The target was a DUF306 domain-containing protein from Ponticaulis sp.

Target sequence: MYRMLSLFCLSLGLAACATPEPPESTPGGDVLAVRLSMNEWVVENLMDAGIPDNAHATLTFTEDGAVSGSTGCNRYNGTWTLSGDQLVFGPIASTRRACFGALNDMEQKFLSVLQEPATLSLDQTGLLRLQSANGSIEAR

Starting minibinder sequence: EFDFDEFEKIIRFFLKFFYPGYTATMRIKRDGDKLIAYVYLRNEDGDEKYMIFEWDKNRVVVYEFPR

Predicted structure:
């Protein structure tokens, strides 16, 4: 009385490989924070589009956590913190002068990007990109 | 829900940055879902400014007088 065992139930290497993803490592926040603070950043693109001719919107970051600049229409300041590549602003305080319509629209877009946490990137050409839920800012 | 101390800190941070050399007095009140601050500035030269700060939990908007 002898029956061949069919070992077919071994399937199943469905055990599956948890492919070990490398731990998600973000560039050191200290390095990015230093690089942020080395420049006055001048906005070139907002919401992946150009800005009005002769508009001048800026961001200046200090290592002690201050941010300030121009919205293109008004001046502003606030605080910033960086955790990995996640840039978070405290409440932004801005003046409320009236400007021509295109500059008002630019200001609203600029400030809306800062109201939500942003993913920060800096490419090889020195282009800074902030991407938040409300849109994007690119500055050089 | 409203943090008057935080609002005062934001106001003083703004004034220290943009209006160095001014002395400020302020009154803060709640107006519905906002905080409002009435701020009077004076410097040693006798220049005077009046400002209103409004905070809706997200942004602080600053109205300056005179402009």
């Amino acid at each position: 009385m002898y029956r061949m065992l069919s070992l077919f139930c071994l399937s199943l290497g469905l055990a599956a490989c948890a492919t070990p993803e490398p731990p998600e490592s973000t560039p050191g926040g200290d390095v990015l924070a230093v690089r942020l603070s080395m420049n006055e950043w001048v906005v070139e693109n907002l919401m992946d589009a150009g800005i009005p001719d002769n508009a001048h919107a800026t961001l200046t970051f200090t290592e002690d956590g201050a941010v300030s600049g121009s919205t293109g229409c008004n001046r502003y300041n606030g605080t910033w913190t960086l955790s990995g590549d996640q840039l978070v602003f405290g409440p932004i305080a801005s003046t409320r002068r009236a400007c021509f319509g295109a500059l008002n629209d630019m200001e609203q877009k600029f400030l809306s990007v800062l109201q939500e946490p942003a993913t920060l990137s800096l490419d090889q050409t020195g282009l800074l990109r902030l991407q938040s839920a409300n849109g994007s800012i690119e500055a050089r | 829900e409203f943090d008057f101390d935080e609002f005062e800190k934001i106001i003083r941070f703004f004034l220290k940055f943009f209006y160095p050399g001014y002395t400020a007095t302020m009154r803060i009140k709640r107006d519905g879902d906002k905080l409002i601050a009435y701020v009077y500035l004076r410097n040693e030269d006798g220049d005077e400014k009046y400002m209103i700060f409004e905070w809706d939990k997200n942004r602080v908007v600053v109205y300056e007088f005179p402009r």

All structures were computed, and every effect on binding was inferred from those modelled complexes rather than measured.

The first mutant was p.Val60Phe/p.Glu64Leu, both in the binder's fourth strand. Val60 had made backbone hydrogen bonds to target Ile92 and Ser94 and rested against Ala93, while Glu64 had formed a salt bridge with target Arg75. The mutant came out far behind in the prediction, with no reliable binding mode. A bulky ring may have crowded the paired strands, and leucine could not supply the charge, but the two effects were inseparable.

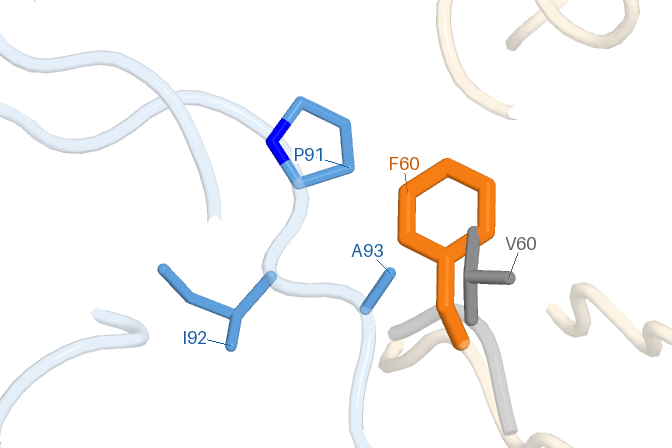
The p.Val60Phe substitution laid onto the earlier pose near target Pro91, Ile92 and Ala93, with the old side chain gray, the new one orange and target residues blue. Only one of the repeated predictions is pictured each time, with dashes for its possible hydrogen bonds; only those that persist from model to model count as bonds in the text.

In p.Tyr19Ser/p.Val62Ile, the binder's loop residue Tyr19 had hydrogen-bonded to target Arg75. Val62, in the fourth strand, had paired its backbone with target Ser94 and Arg96 and lain against Ser94 and Thr95. Predicted binding was much weaker, and the model could not place the binder with confidence. Serine was probably too short to reach the arginine, and isoleucine's extra carbon may have fitted poorly between the chains.

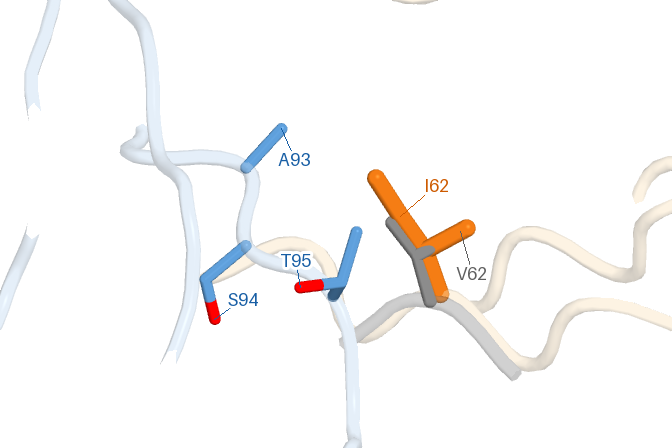
The p.Val62Ile substitution beside target Ala93, Ser94 and Thr95.

Next came p.Phe13Asn/p.Trp55Glu. Phe13, on the binder's helix, had covered Ala66, Asn77 and Gly78 on the target's sheet, and Trp55, in the third strand, had touched target Pro91. Predicted affinity was essentially unchanged. Asn13 only grazed the sheet and Glu55 had no persistent partner, but binder Phe2 reached Pro91, Phe17 met target Thr60, and Lys16 formed a salt bridge with target Asp64. These gains may have offset the losses, or the substitutions may have pulled in opposite directions.

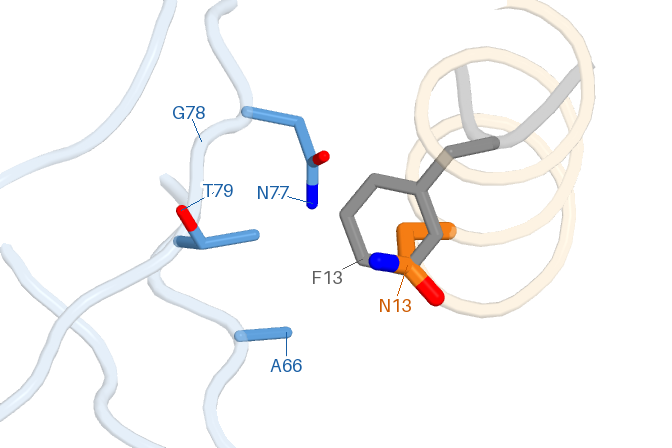
The p.Phe13Asn substitution over target Ala66, Asn77, Gly78 and Thr79.

The mutant p.Phe18Leu/p.Glu64Lys altered two of the binder's contacts with target Arg75: the helix residue Phe18, which had lain across Arg75, Tyr76 and Asn77, and the Glu64 salt bridge. By the model, it was far less likely to bind, and no dependable pose emerged. Lysine would bring a positive charge toward the arginine, and leucine lacks a flat aromatic face, so either could have been responsible.

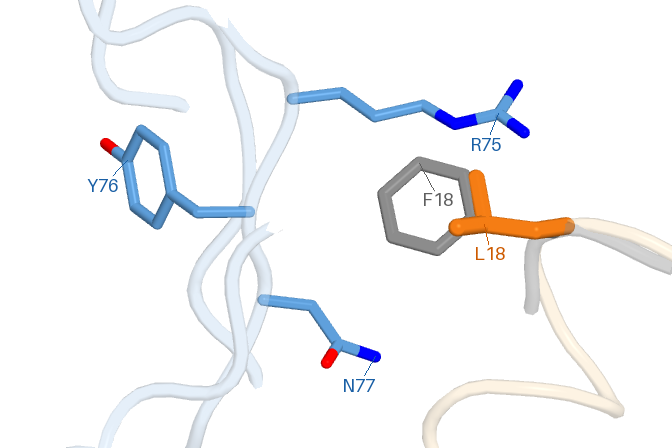
The p.Phe18Leu substitution laid onto the earlier pose near target Arg75, Tyr76 and Asn77.

The single substitution p.Ile10Val shortened a binder helix residue that had leaned on target Pro91. It was predicted to impair binding. Val10 still touched the proline and gained a backbone hydrogen bond to target Asn77, but binder Phe13 left Asn77 and Gly78, and Phe14 left target Ala93. The smaller side chain seemed to let the helix shift, unseating its aromatic neighbours.

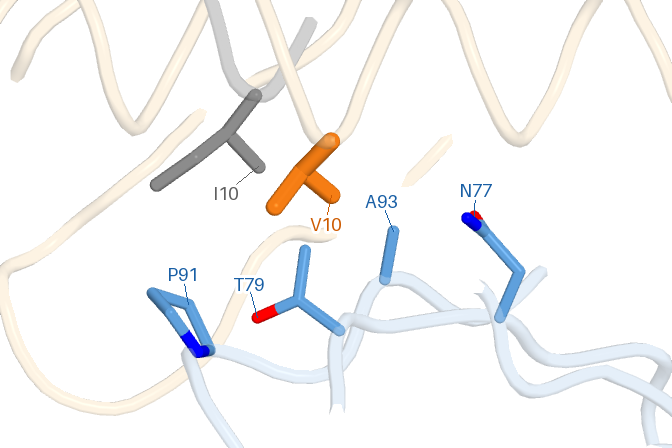
The p.Ile10Val substitution near target Asn77, Thr79, Pro91 and Ala93.

With p.Phe2Leu, the change fell in the binder's N-terminal loop, where Phe2 had made no lasting contact in the baseline. The prediction stayed about level. Leu2 also stayed clear of the target, and although binder Arg59 lost touch with target Gln115, the ring at position 2 appeared dispensable in this setting.

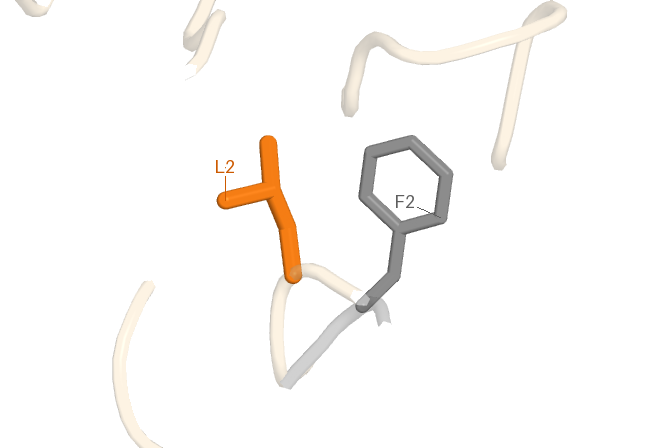
The p.Phe2Leu substitution, with no target residue close enough to draw.

The mutant p.Lys9Arg/p.Val61Ser combined a binder helix position that had no stable target contact with a fourth-strand residue that had touched target Arg96. Predicted affinity increased, and this became the baseline. Arg9 remained unengaged and Ser61 still met Arg96. Binder Phe13 extended to target Thr79, while binder Arg59 left Gln115, approached Arg96 and formed a salt bridge with target Glu107. A small polar residue may have suited the neighbourhood of Arg96, though neither substitution was tested alone.

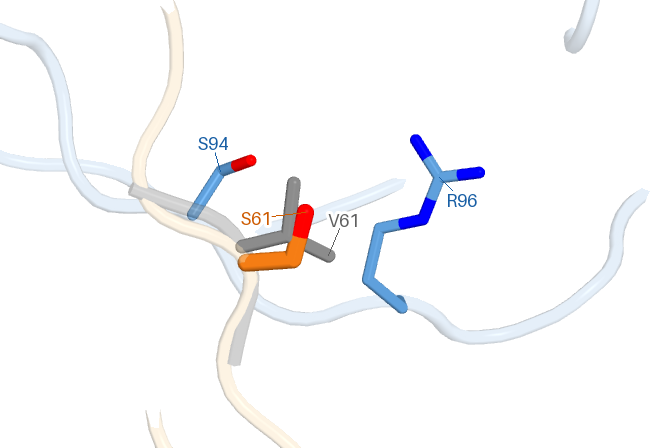
The p.Val61Ser substitution beside target Ser94 and Arg96.

Two binder helix aromatics changed in p.Phe14Leu/p.Phe18Glu. Phe14 had sat against target Ala93, and Phe18 against target Arg75, Tyr76 and Asn77. Predicted binding was far weaker, with no trustworthy arrangement of the chains. Glutamate might in principle have paired with Arg75, but the loss of both rings probably removed too much of the surface through which the helix met the sheet.

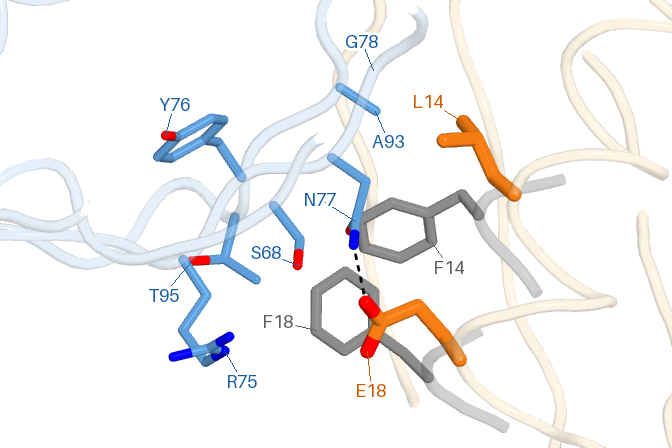
The p.Phe14Leu and p.Phe18Glu substitutions near target Arg75, Tyr76, Asn77 and Ala93.

In p.Phe14Asn/p.Tyr63Trp, the binder's contact with target Ala93 was altered again, together with Tyr63, which had lain against target Arg96 from the fourth strand. This mutant fell far behind in the prediction and could not be docked convincingly. Asparagine was plausibly a poor partner for alanine's methyl group, although the larger ring at position 63 may also have interfered.

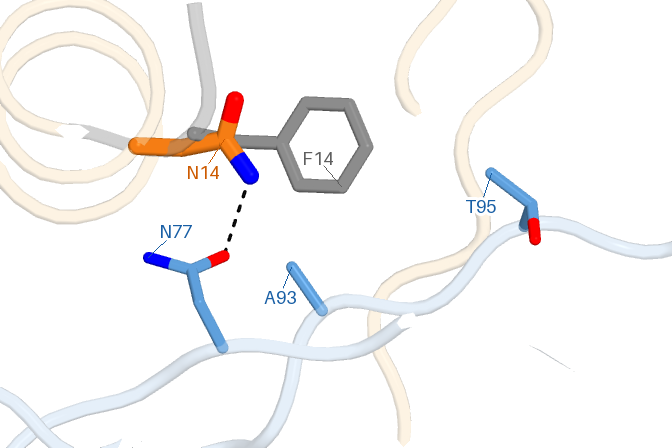
The p.Phe14Asn substitution near target Asn77, Ala93 and Thr95.

The substitution p.Trp55Glu then returned alone, replacing the binder ring that had touched target Pro91. It was predicted to improve binding and was carried forward. Glu55 made no sustained contact, but binder Phe2 took up a place against Pro91, Phe14 reached target Asn77, and Phe13 gained a backbone hydrogen bond to that same residue. Binder Arg59 lost its hydrogen bond to target Ser94 but also moved away from the like charge of Arg96. Removing the bulky tryptophan may have let the helix settle more favorably.

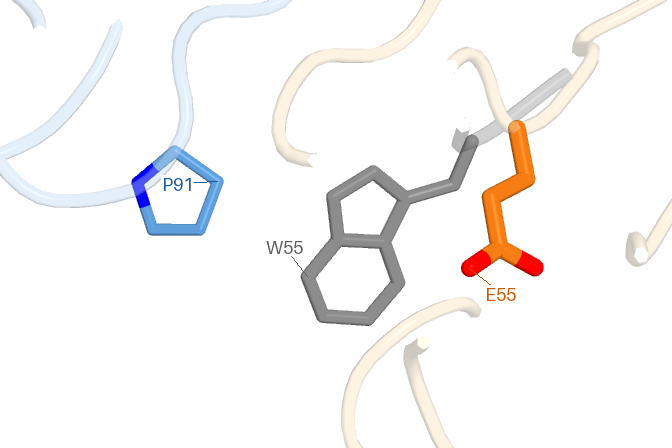
The p.Trp55Glu substitution near target Pro91.

On this baseline, p.Phe2Leu/p.Phe17Glu replaced the binder ring now touching target Pro91 and a helix ring that had rested on target Ser68. Predicted affinity decreased sharply. Leu2 did not hold the proline, and Glu17 merely brushed target Ser68 and Asn77. Leucine had been tolerated at position 2 while Trp55 was present, so Phe2 may have become important on taking over that contact, though the glutamate could have contributed.

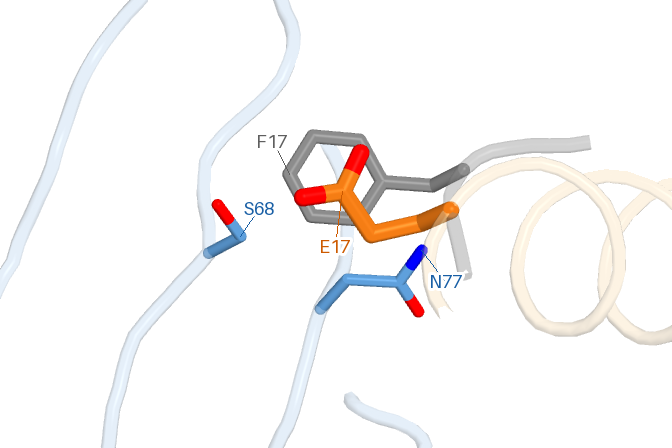
The p.Phe17Glu substitution beside target Ser68 and Asn77.

The next mutant was p.Phe13Tyr/p.Ser61Gln. Binder Phe13 had spread over target Ala66, Asn77, Gly78 and Thr79, and Ser61 had touched target Arg96. The model made it much less likely to bind. Gln61 kept its contact, but Tyr13 hydrogen-bonded to the backbone of target Asp64 and left Asn77 and Gly78. Binder Phe14 lost target Ala93, and Phe18 lost Asn77. The added hydroxyl may have drawn the helix out of position, although a cost from glutamine could not be excluded.

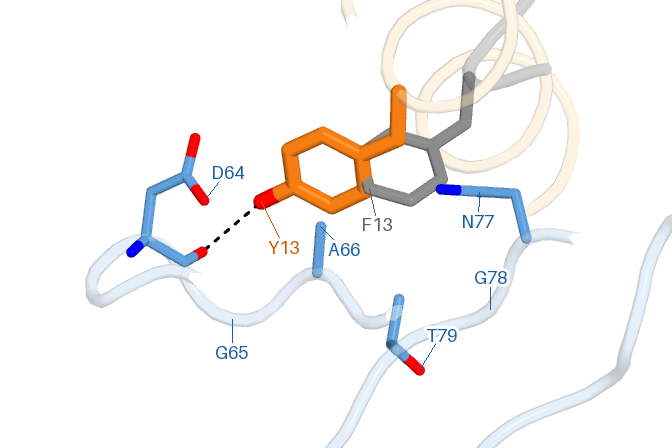
The p.Phe13Tyr substitution near target Asp64, Ala66, Asn77, Gly78 and Thr79.

In p.Phe13Leu/p.Phe17Gln, the binder helix exchanged the ring covering the target patch around Gly78 and the ring against target Ser68. Predicted binding was about as strong as before, and the baseline stood. Leu13 touched Gly78 and retained the backbone hydrogen bond to target Asn77, while Gln17 hydrogen-bonded to Ser68 and touched Asn77. A nonpolar residue at 13 and a polar one at 17 apparently matched these surfaces well enough, even though binder Phe14 lost target Ala93.

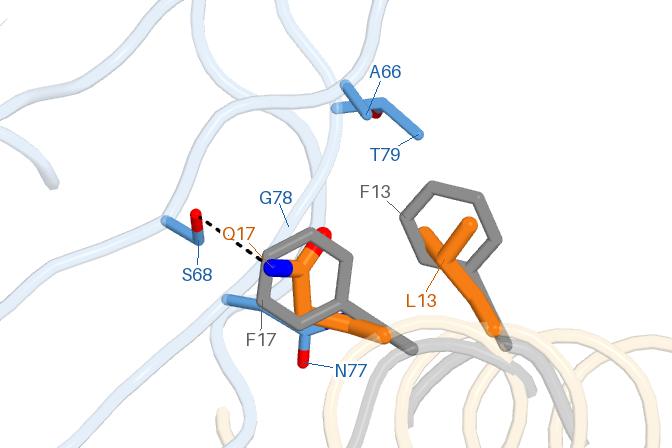
The p.Phe13Leu and p.Phe17Gln substitutions over target Ala66, Ser68, Asn77, Gly78 and Thr79.

Then p.Phe13Asn was tried alone, at the binder position that had spanned target Ala66 and Asn77 through Thr79. It came out behind in the prediction. Asn13 made only glancing contacts, binder Phe18 lost Asn77, and the salt bridge from binder Lys16 to target Asp64 reappeared without making up the difference. The patch seemed to prefer nonpolar cover. In hindsight, the benefit of Glu55 had probably masked this cost when the two were combined.

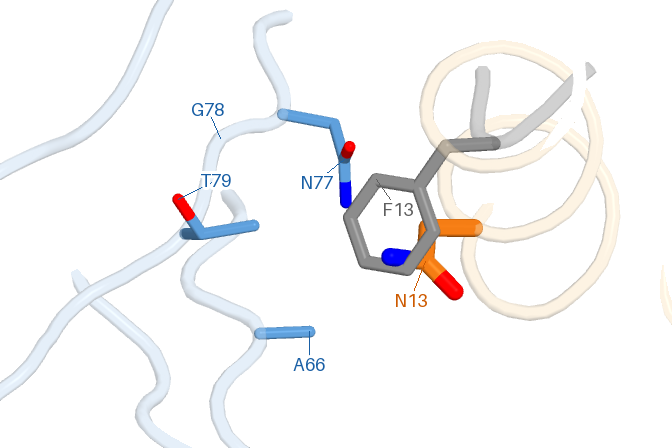
The lone p.Phe13Asn substitution over target Ala66, Asn77, Gly78 and Thr79.

The mutant p.Phe14Tyr/p.Val62Ala changed two binder residues that shared target Thr95. Phe14 had also touched target Asn77 and Ala93, and Val62 had lain against target Ser94 while pairing with the target's backbone. The combination was predicted to impair binding severely. Ala62 kept the backbone hydrogen bonds but lost its packing against Ser94 and Thr95, and Tyr14 also lost Thr95. Strand pairing alone was apparently insufficient without close side-chain fit, though the blame could not be divided.

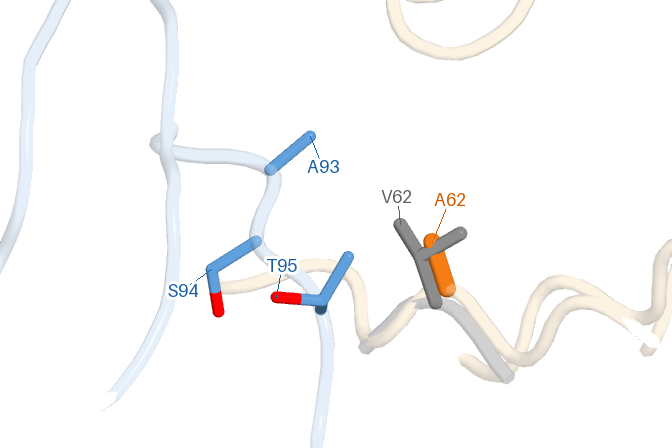
The p.Val62Ala substitution beside target Ala93, Ser94 and Thr95.

Taken by itself, p.Phe17Glu replaced the binder helix ring that had rested on target Ser68. Predicted affinity hardly moved, and the substitution was not kept. Glu17 hydrogen-bonded to Ser68 and touched target Asn77, much as glutamine had, so a polar contact seemed able to stand in for the ring. The earlier large loss with p.Phe2Leu/p.Phe17Glu therefore pointed to the removal of Phe2, alone or in combination.

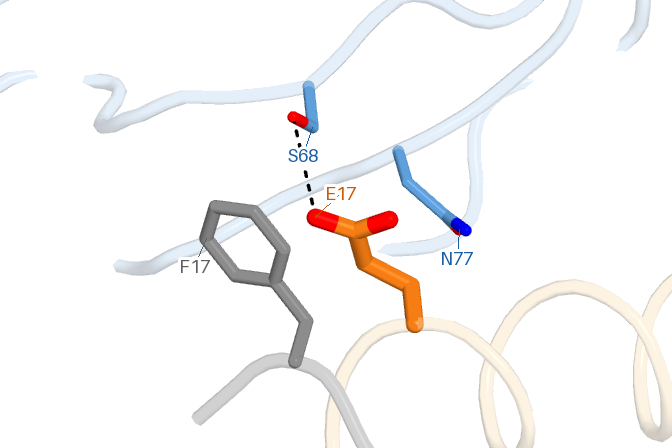
The lone p.Phe17Glu substitution beside target Ser68 and Asn77.

In p.Ile10Gln/p.Phe18Met, binder Ile10 had touched target Pro91, and Phe18, two helical turns away, had covered target Arg75, Tyr76 and Asn77. Predicted binding was far weaker, and the binder's position became uncertain. Glutamine probably suited the proline poorly, and flexible methionine may not have reproduced the ring's flat contact. Like leucine and glutamate before it, methionine at position 18 had arrived with a second substitution, so the case for phenylalanine remained circumstantial.

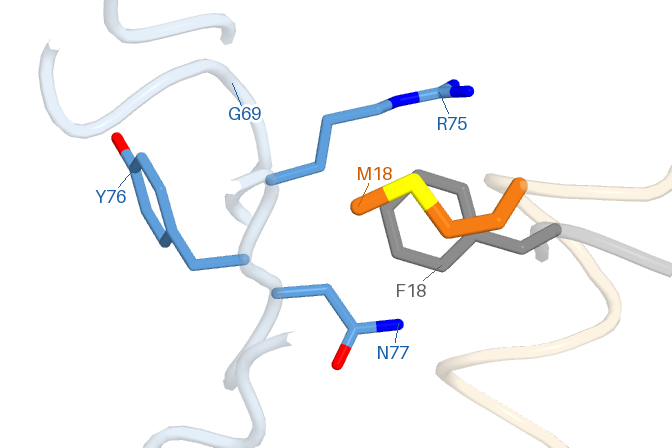
The p.Phe18Met substitution near target Gly69, Arg75, Tyr76 and Asn77.

The mutant p.Met51Ala/p.Arg67Gln changed a residue in the binder's third strand and the one at its C terminus, neither of which had consistently touched the target. It came out ahead in the prediction and became the baseline. The new residues also stayed off the target, and binder Tyr19 lost its hydrogen bond and packing with target Arg75, suggesting that these were dispensable. The contacts did not explain the gain.

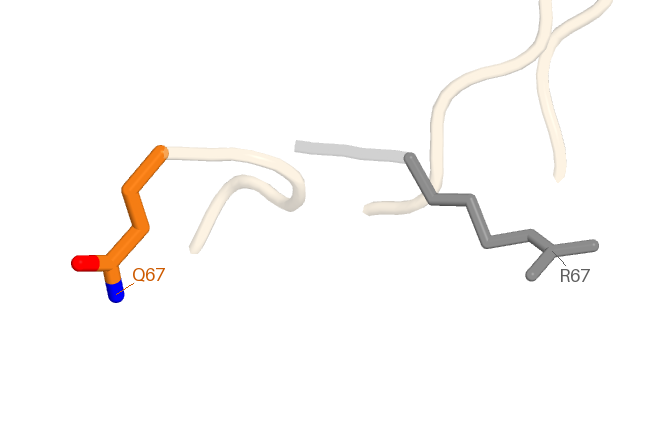
The p.Arg67Gln substitution, with the old binder laid onto the new pose and no target residue close enough to draw.

The substitution p.Asp3Ser removed a charge from the binder's N-terminal loop, where Asp3 had had no regular target partner. The mutant was about as likely to bind as the baseline, by the model, and was not retained. Ser3 likewise stayed out of the interface, which probably explained the lack of effect.

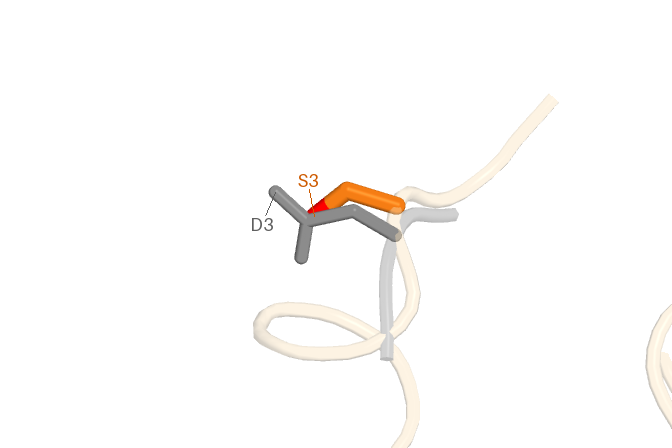
The p.Asp3Ser substitution, with no target residue close enough to draw.

The best design overall carried p.Lys9Arg/p.Met51Ala/p.Trp55Glu/p.Val61Ser/p.Arg67Gln. It had a confidently modelled interface and came out far ahead of the starting design in the prediction.

Final sequence: EFDFDEFERIIRFFLKFFYPGYTATMRIKRDGDKLIAYVYLRNEDGDEKYAIFEEDKNRVSVYEFPQ

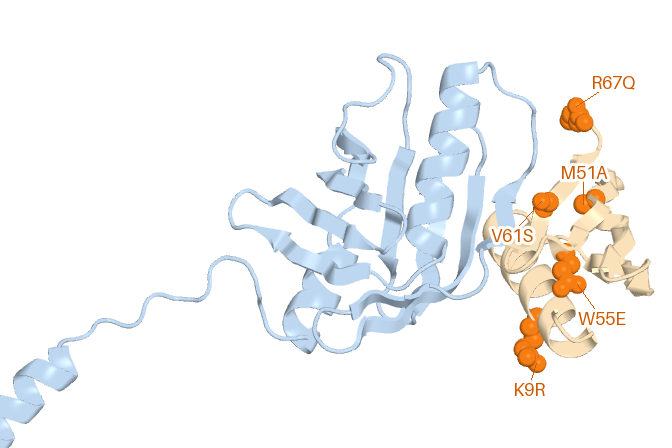
The whole final complex, with the target pale blue, the binder pale orange and side chains that differ from the start shown as orange spheres.

Taken together, the predictions favored a binder that paired one strand with target residues Ile92 through Arg96 and laid a helix across the adjoining sheet. On the binder's strand, Val60 and Val62 supplied the backbone hydrogen bonds and compact side chains, Ser61 and Tyr63 met target Arg96, and Glu64 answered the charge of target Arg75. Mutants with larger residues at 60 through 63, alanine at 62 or no acid at 64 all fared much worse in the model, although each carried a second substitution.

On the binder's helix, the predictions favored isoleucine over valine at 10, against target Pro91, and phenylalanine or perhaps leucine at 13, over Gly78, where asparagine and possibly tyrosine were best avoided. Phenylalanine was the safest choice at 14, against target Ala93 and Thr95, and at 18, against Arg75 through Asn77, again on evidence from paired changes. Position 17 accepted either a ring or a polar partner for target Ser68. Near target Pro91, the model preferred glutamate to bulky tryptophan at binder position 55, with Phe2 kept to cover the proline.